The site on glucose-6-phosphate isomerase from the Microgenomates group posed a problem of mixed chemistry. Its strands exposed aliphatic and aromatic side chains, while the surrounding loops offered prolines, glycines and acidic groups. A binder had to cover this nonpolar surface without burying polar atoms unpaired. All structures and binding effects described here were model predictions, and experiments might show something different.

Target sequence: MKLSLIRDLKSLRLVLKDPEAVGPDPAYWVFSEIGGLWNNITLIAPGNYNGEFPKTFGHYHETHVNEKIHVIEGKGVMLLQKRLVENGNPISEKIEEVICIKAKAGDEIIVPFEYGHSWYNTGDEPLILFDDWSAGHVPGDYKEIGRLQGMAYYITDNNGIDVLKNSNYTIVPQIKWLTVEEFSKRRLPK

Starting binder, 63 residues: KSREGEIQQIKDLIQAAKGVFKKARDKHPASDGSKESALKFNKEAIDELNKQIAEILDYYEKA

A model of the two together, with the target as the first chain:
């Protein structure tokens, strides 16, 4: 097991709703080279960034491989988004679909490679995730998320879980809130 | 490194993370709204977690 990433607050500000927020620093840690069935651990601190829950930076996958994620500890929301495709090219500012999934310890989600995603810690305990991702990430996986100041929505704490559209996106559909079970039925393995 | 050693390293990490925030909650017993404010941003707990992560990694690097 190797500590492969420390996401400090300075780095996370690029994708925060409020870039000047005070909150957890570091926001999260990623551990790699675990071996076996699980390749990475992501540990996300509980807390708050001026109304936004702590989150991962968000990224797409340039490698067309699905990712399996287990929630080991805590609870959160997985935010997924799929870009519109024009003339064979994904258009980062234009979103075809946004899905949010509430998940807790024991849950398992398969992320289709077409969806970029970010995890939010919505609890008061650490959110701990295992994943089977082995292809690594290239700078292009994060580039458009950083340029657009995050995903198409920010997940906020407003007497419960709430959402705010990211105005840097030009087409943003309404969020589809799905359970883990409902989402799993959409993408059956062959 | 052995598979048993890797599993134990993962368990130590999970226990460290849970223990740090459990101690933070115990310092702020369930009573009122100040508990929620303290738990939303607990710099002391996060600083301690970061320290314990470094200690866990160092221990298993030397093993």
């Amino acid at each position: 097991m190797k500590l492969s990433l420390i996401r400090d607050l300075k780095s996370l500000r690029l994708v925060l709703k409020d870039p000047e927020a005070v909150g957890p620093d570091p926001a999260y840690w990623v551990f790699s080279e675990i071996g076996g069935l699980w390749n990475n651990i992501t540990l996300i601190a509980p807390g708050n960034y001026n109304g936004e829950f702590p989150k991962t930076f968000g990224h797409y996958h340039e490698t067309h491989v699905n990712e399996k994620i287990h929630v080991i500890e805590g609870k959160g929301v997985m935010l997924l988004q799929k870009r519109l495709v024009e003339n064979g090219n994904p258009i980062s500012e234009k979103i075809e679909e946004v899905i949010c999934i509430k998940a807790k310890a024991g849950d398992e989600i398969i992320v289709p490679f077409e969806y970029g995603h970010s995890w939010y810690n919505t609890g008061d305990e650490p959110l701990i995730l295992f994943d089977d991702w082995s292809a690594g990430h290239v700078p292009g996986d994060y580039k458009e998320i950083g340029r657009l100041q995050g995903m198409a929505y920010y997940i906020t704490d407003n007497n419960g879980i709430d959402v705010l559209k990211n105005s840097n996106y030009t087409i943003v559909p309404q969020i589809k809130w799905l359970t883990v079970e409902e989402f799993s039925k959409r993408r059956l393995p062959k | 490194k052995s598979r048993e050693g890797e599993i134990q390293q993962i368990k130590d990490l999970i226990q460290a993370a849970k223990g740090v925030f459990k101690k933070a909650r115990d310092k702020h017993p369930a009573s009122d709204g100040s508990k929620e404010s303290a738990l939303k941003f607990n710099k002391e707990a996060i600083d301690e977690l970061n320290k314990q992560i470094a200690e866990i990694l160092d221990y298993y690097e030397k093993a």

The binder met the target with two helices. Each step was compared with the template, the best design up to that point, and substitutions always refer to binder positions.

Step 1 changed A to Y at position 38, in helix 2, and predicted affinity increased. The alanine had made no stable contact, whereas the longer tyrosine grazed target D124. So light a touch did not fully explain the gain. This variant became the template.

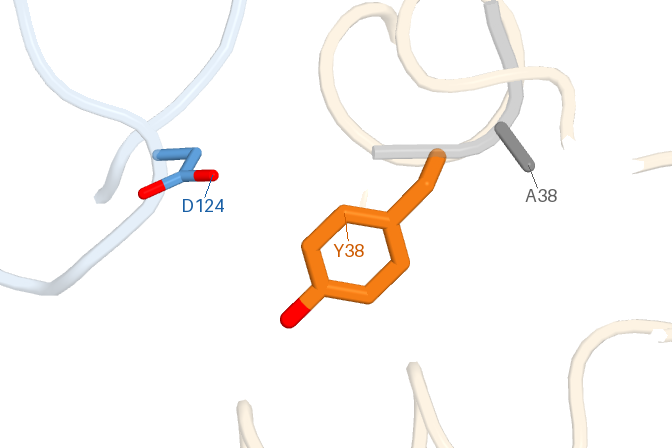
A to Y at position 38 beside target D124, with the old side chain gray, the new one orange and target residues blue. The close-ups each come from a single predicted structure, whose polar contacts are dashed; the text goes by what most predictions agree on, which may be fewer bonds.

Step 2 combined A to V at position 17 with N to R at position 50, and the variant was predicted to bind far worse. It had no reliable placement on the target. In helix 1, A17 had fitted against target L43 and P126; in helix 2, N50 had hydrogen-bonded to target W29. Crowding by the branched valine or loss of that bond could have been responsible, and the template was retained.

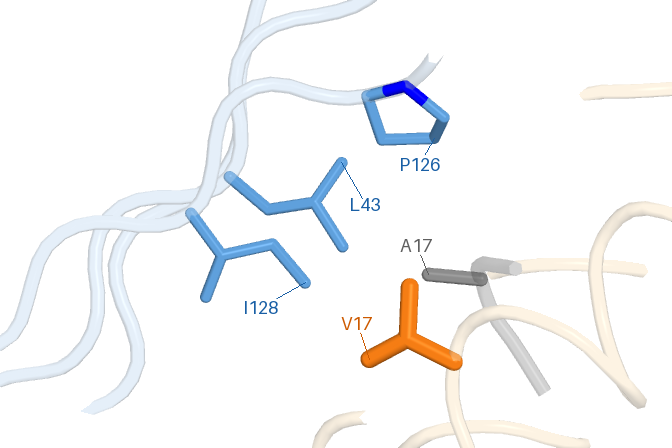
A to V at position 17, with target L43, P126 and I128.

In step 3, I to V at position 14 and A to K at position 17 were together predicted to be very harmful. No dependable complex emerged, and both were discarded. Valine shortened a helix 1 side chain that had reached target I72 and I128, while lysine brought length and charge to the alanine's nonpolar niche.

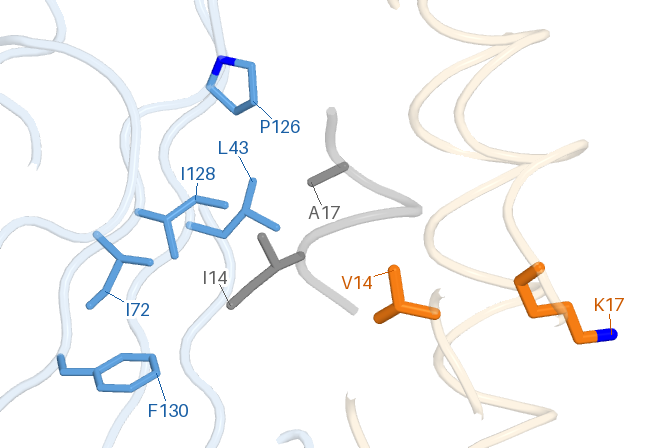
I to V at position 14 and A to K at position 17, overlaid on the template pose, with target L43, I72, P126 and I128.

Step 4 introduced F to L at position 41 and N to G at position 50, which greatly underperformed in silico and were dropped. The binding mode became uncertain. F41, in helix 2, had rested on target G23 and P24, and leucine lacked its flat ring. Glycine removed the side-chain hydrogen bond to target W29 and may also have loosened the helix.

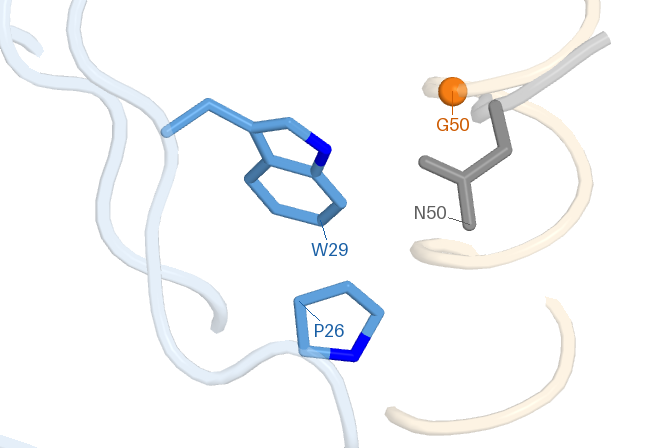
N to G at position 50, overlaid on the template pose, with target P26 and W29.

With K to R at position 18 and K to D at position 40 in step 5, predicted affinity decreased sharply. The model could not place this variant with confidence, so the template stood. K18, in helix 1, had formed a salt bridge with target E73, and K40, in helix 2, had brushed target P24, G47 and N48. Arginine kept the charge but changed its geometry, while aspartate may have been unwelcome on an already acidic target.

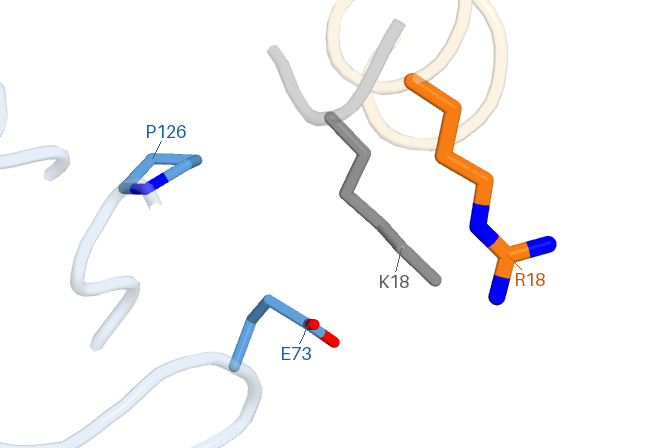
K to R at position 18, overlaid on the template pose, with target E73 and P126.

Step 6 made three helix 1 substitutions, I to M at positions 10 and 14 and K to M at position 18, and the modelled interface deteriorated. M10 kept target I34 and I41 but lost F130, and M14 kept target I128 but lost I72. M18 still lay against target E73 but could not form a salt bridge. Flexible methionines apparently preserved only part of the fit, and none was kept.

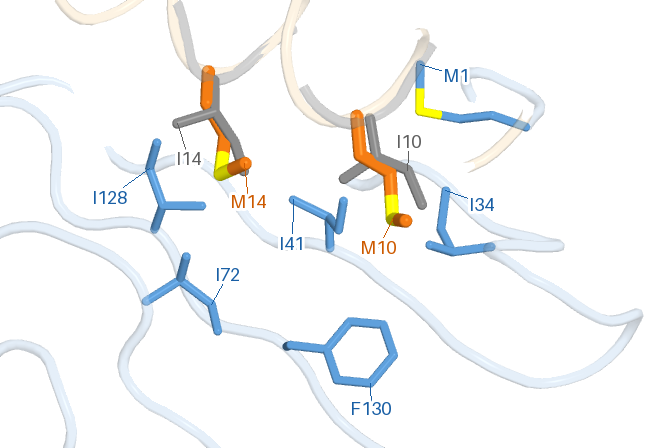
I to M at positions 10 and 14, with target I34, I41, I72, I128 and F130.

Step 7 brought together I to L at position 10, K to H at position 18 and F to L at position 21; much weaker binding was predicted. The variant lacked a credible pose and was set aside. Leucine altered the branching that had fitted target I34, I41 and F130, and the mostly neutral histidine was an unlikely partner for target E73. Helix 1 also lost the F21 ring that had covered target P46 and P126.

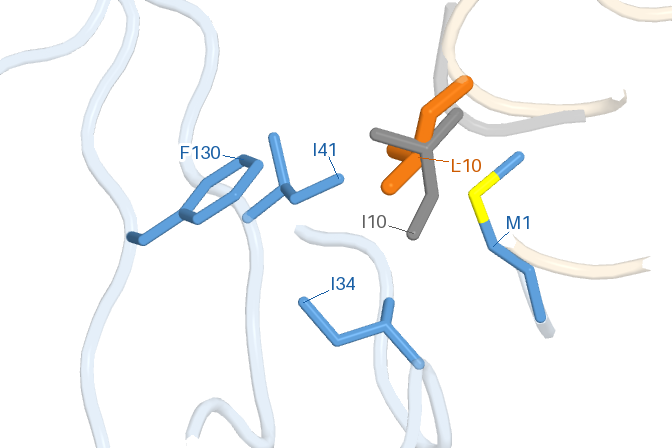
I to L at position 10, overlaid on the template pose, with target M1, I34, I41 and F130.

In step 8, L to Q at position 39 underperformed in silico, and leucine stayed. This helix 2 residue had contacted target D124 and formed a main-chain hydrogen bond with target G47, whereas glutamine only skimmed target N48. Because glutamine has the same backbone, loss of that bond suggested a local shift.

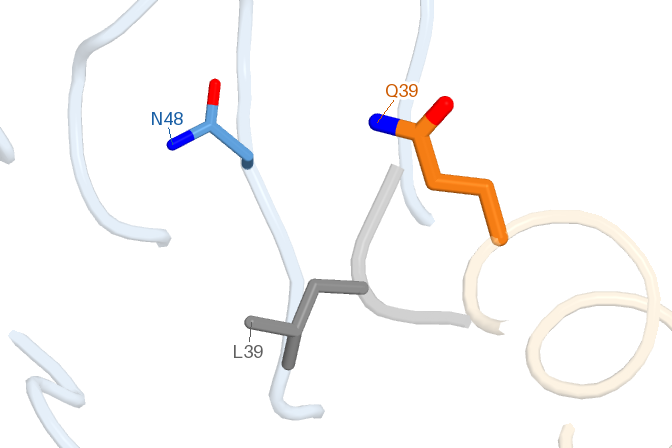
L to Q at position 39, with the earlier binder overlaid on the new pose beside target N48.

Step 9 tested L to F at position 13, K to Q at position 18 and L to A at position 49, a set predicted to be severely harmful. No convincing complex remained, and the template was unchanged. L13, in helix 1, had sat among target M1, F31 and I41, where a ring may have been too bulky. Alanine probably left a gap where L49, in helix 2, had met target W29 and L43, and glutamine removed the charge facing target E73.

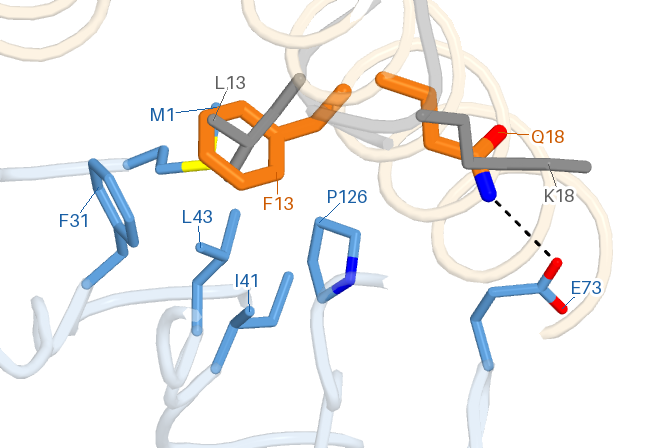
L to F at position 13 and K to Q at position 18, with target M1, F31, I41, L43 and E73.

After R to W at position 3, I to H at position 10 and L to Q at position 13 in step 10, the modelled interface deteriorated greatly. The pose was unresolved, and the set was rejected. R3 had made no lasting contact, so the likelier cause was the placement of two polar groups against the hydrophobic patch around target F31, I34 and I41.

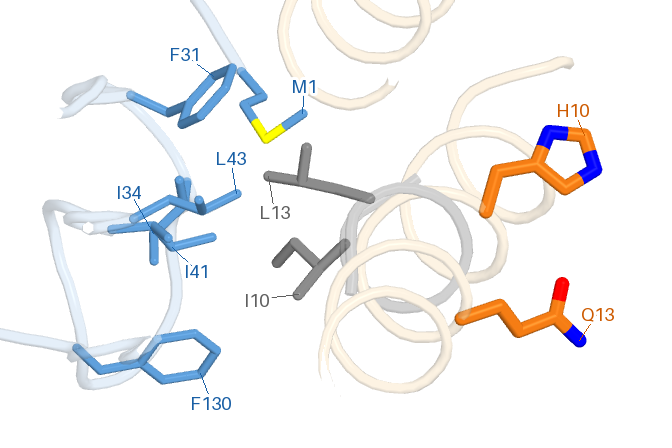
I to H at position 10 and L to Q at position 13, overlaid on the template pose, with target F31, I34, I41 and F130.

Step 11 changed only I to L at position 53, in helix 2, and predicted affinity fell steeply. Isoleucine had spanned target W29 and F31, but leucine reached only F31, and binder N50 also lost its packing against W29. New contacts from binder K35 and L39 to target V22, and from binder I46 to target D25, did not compensate. The altered branching seemed to reseat the helix, so isoleucine was retained.

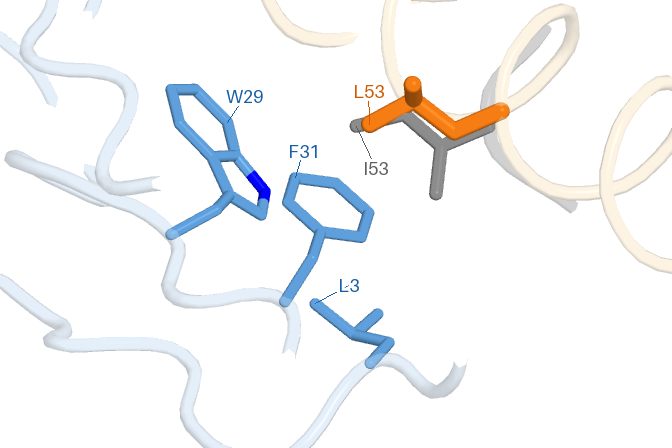
I to L at position 53, with target L3, W29 and F31.

Step 12 combined E to R at position 6, Q to M at position 8 and Q to E at position 9, and this helix 1 variant outperformed the template in silico. E9 kept the glutamine's packing on target M1 and added a hydrogen bond to its backbone. R6 lightly touched target G35 and G36 as well as I34, position 8 stayed out of contact, and binder L57 lost target L3. The new bond was a plausible contributor, though it was not isolated. All three entered the template.

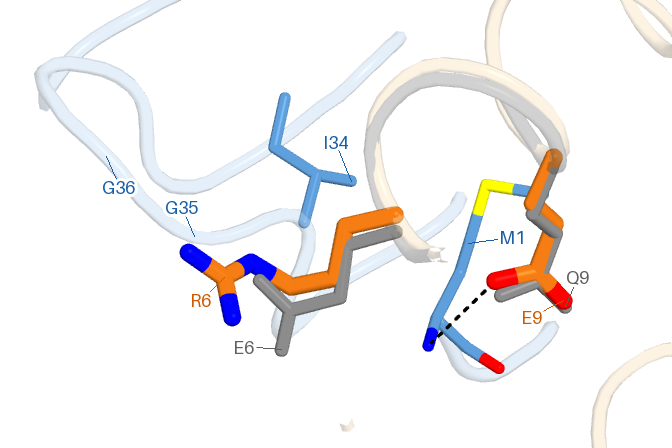
E to R at position 6 and Q to E at position 9, with target M1, I34, G35 and G36.

In step 13, R to E at position 25 was predicted to bind far worse and was not adopted. The helix 1 arginine had leaned on target D124 and hydrogen-bonded to its backbone; with glutamate, no trustworthy pose was found. The charge reversal removed a hydrogen-bond donor and probably caused repulsion from target D124 and E125.

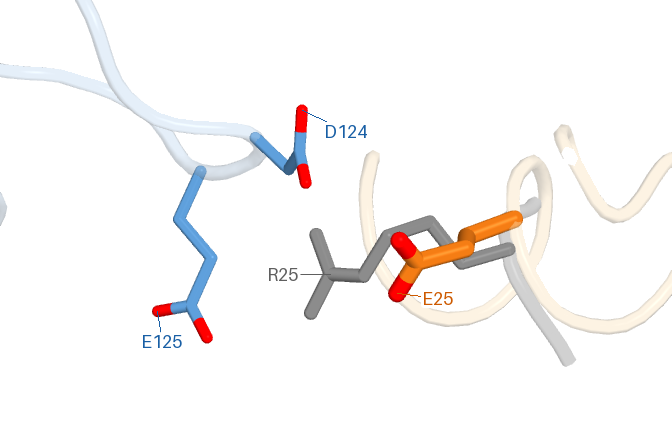
R to E at position 25, with target D124 and E125.

Step 14 applied R to E at position 6, Y to E at position 38 and N to M at position 42, with a large decrease in predicted affinity. The variant had no well-defined pose and was abandoned. In this template, Y38 lay against target G47 and N48 and hydrogen-bonded to the N48 backbone, while R6 and the helix 2 residue N42 made only glancing contacts. Losing the ring or adding two acidic groups could have explained the drop.

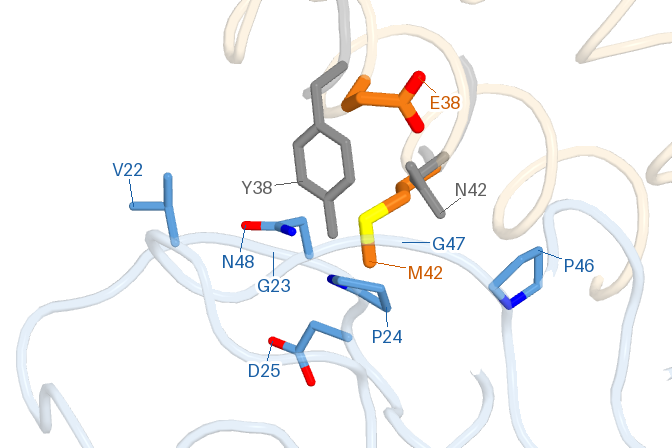
Y to E at position 38 and N to M at position 42, overlaid on the template pose, with target P24, P46, G47 and N48.

Step 15 paired R to I at position 6 with Y to K at position 38, and the design underperformed heavily in silico. I6 packed against target I34 and L37, but K38 held none of the tyrosine's contacts. Binder E9, I14 and I46 gained interactions, while binder A17 lost target L43, F21 lost target A45, and R25 lost its bond to target D124. This pattern suggested a shift away from the loops, and the template was kept.

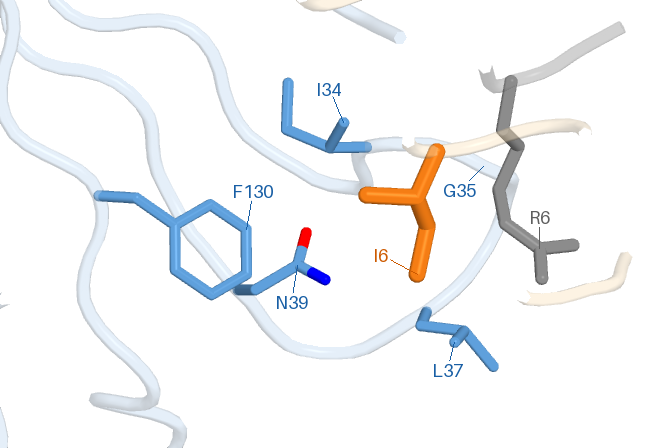
R to I at position 6, with the earlier binder overlaid on the new pose near target I34, G35 and L37.

With D to E at position 12 and P to A at position 29 in step 16, the modelled interface improved, and both were carried forward. Neither helix 1 position contacted the target before or after, although binder I46 gained packing on target A45. Both new residues favor helices more than the old ones, so an indirect structural benefit was possible.

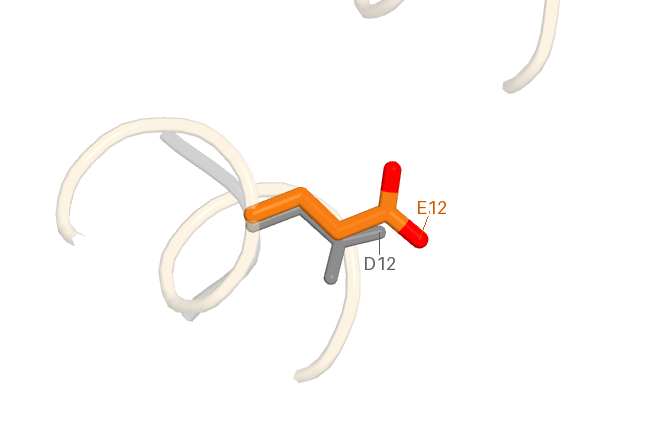
D to E at position 12, with no target residue close enough to be drawn.

Step 17 introduced F to L at position 21, R to H at position 25 and N to Y at position 50, and binding was predicted to be much worse. The placement was again unreliable, and all three were discarded. Leucine offered less surface to target A45, P46 and P126, histidine probably fell short of the target D124 backbone, and tyrosine may have crowded target W29.

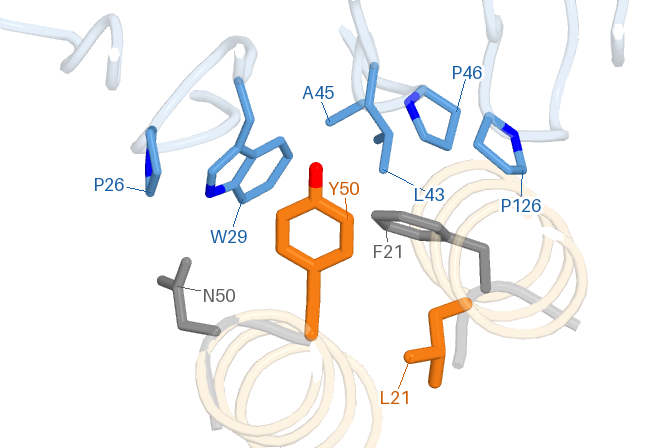
F to L at position 21 and N to Y at position 50, overlaid on the template pose, with target W29, A45, P46 and P126.

The best design was therefore that of step 16, which carried the substitutions from steps 1, 12 and 16. It had a confidently modelled interface and was predicted to bind far better than the starting binder.

Final binder: KSREGRIMEIKELIQAAKGVFKKARDKHAASDGSKESYLKFNKEAIDELNKQIAEILDYYEKA

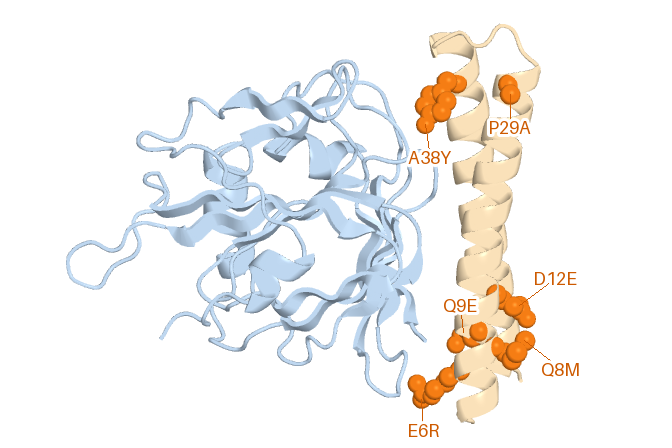
The final complex, with the target pale blue, the binder pale orange and side chains that differ from the start shown as orange spheres.

Overall, the predictions favored closely fitted nonpolar side chains over the target's strands. In binder helix 1, I10, L13 and I14 covered target F31, I34, I41, I128 and F130, the small A17 fitted against target L43 and P126, and the F21 ring met target P46 and P126. In binder helix 2, I46, L49 and I53 surrounded target W29, to which binder N50 hydrogen-bonded.

At the rim, the predictions favored binder K18 opposite target E73, binder R25 at target D124, binder Y38 and N42 along the backbone of target P46 and G47, and binder E9 at target M1. The clearest things to avoid, each tested alone, were an acid at position 25, leucine at position 53 and glutamine at position 39. Polar groups in the hydrophobic patch, larger residues at position 17 and replacements for K18 or N50 were also disfavored, although only in combination with other substitutions.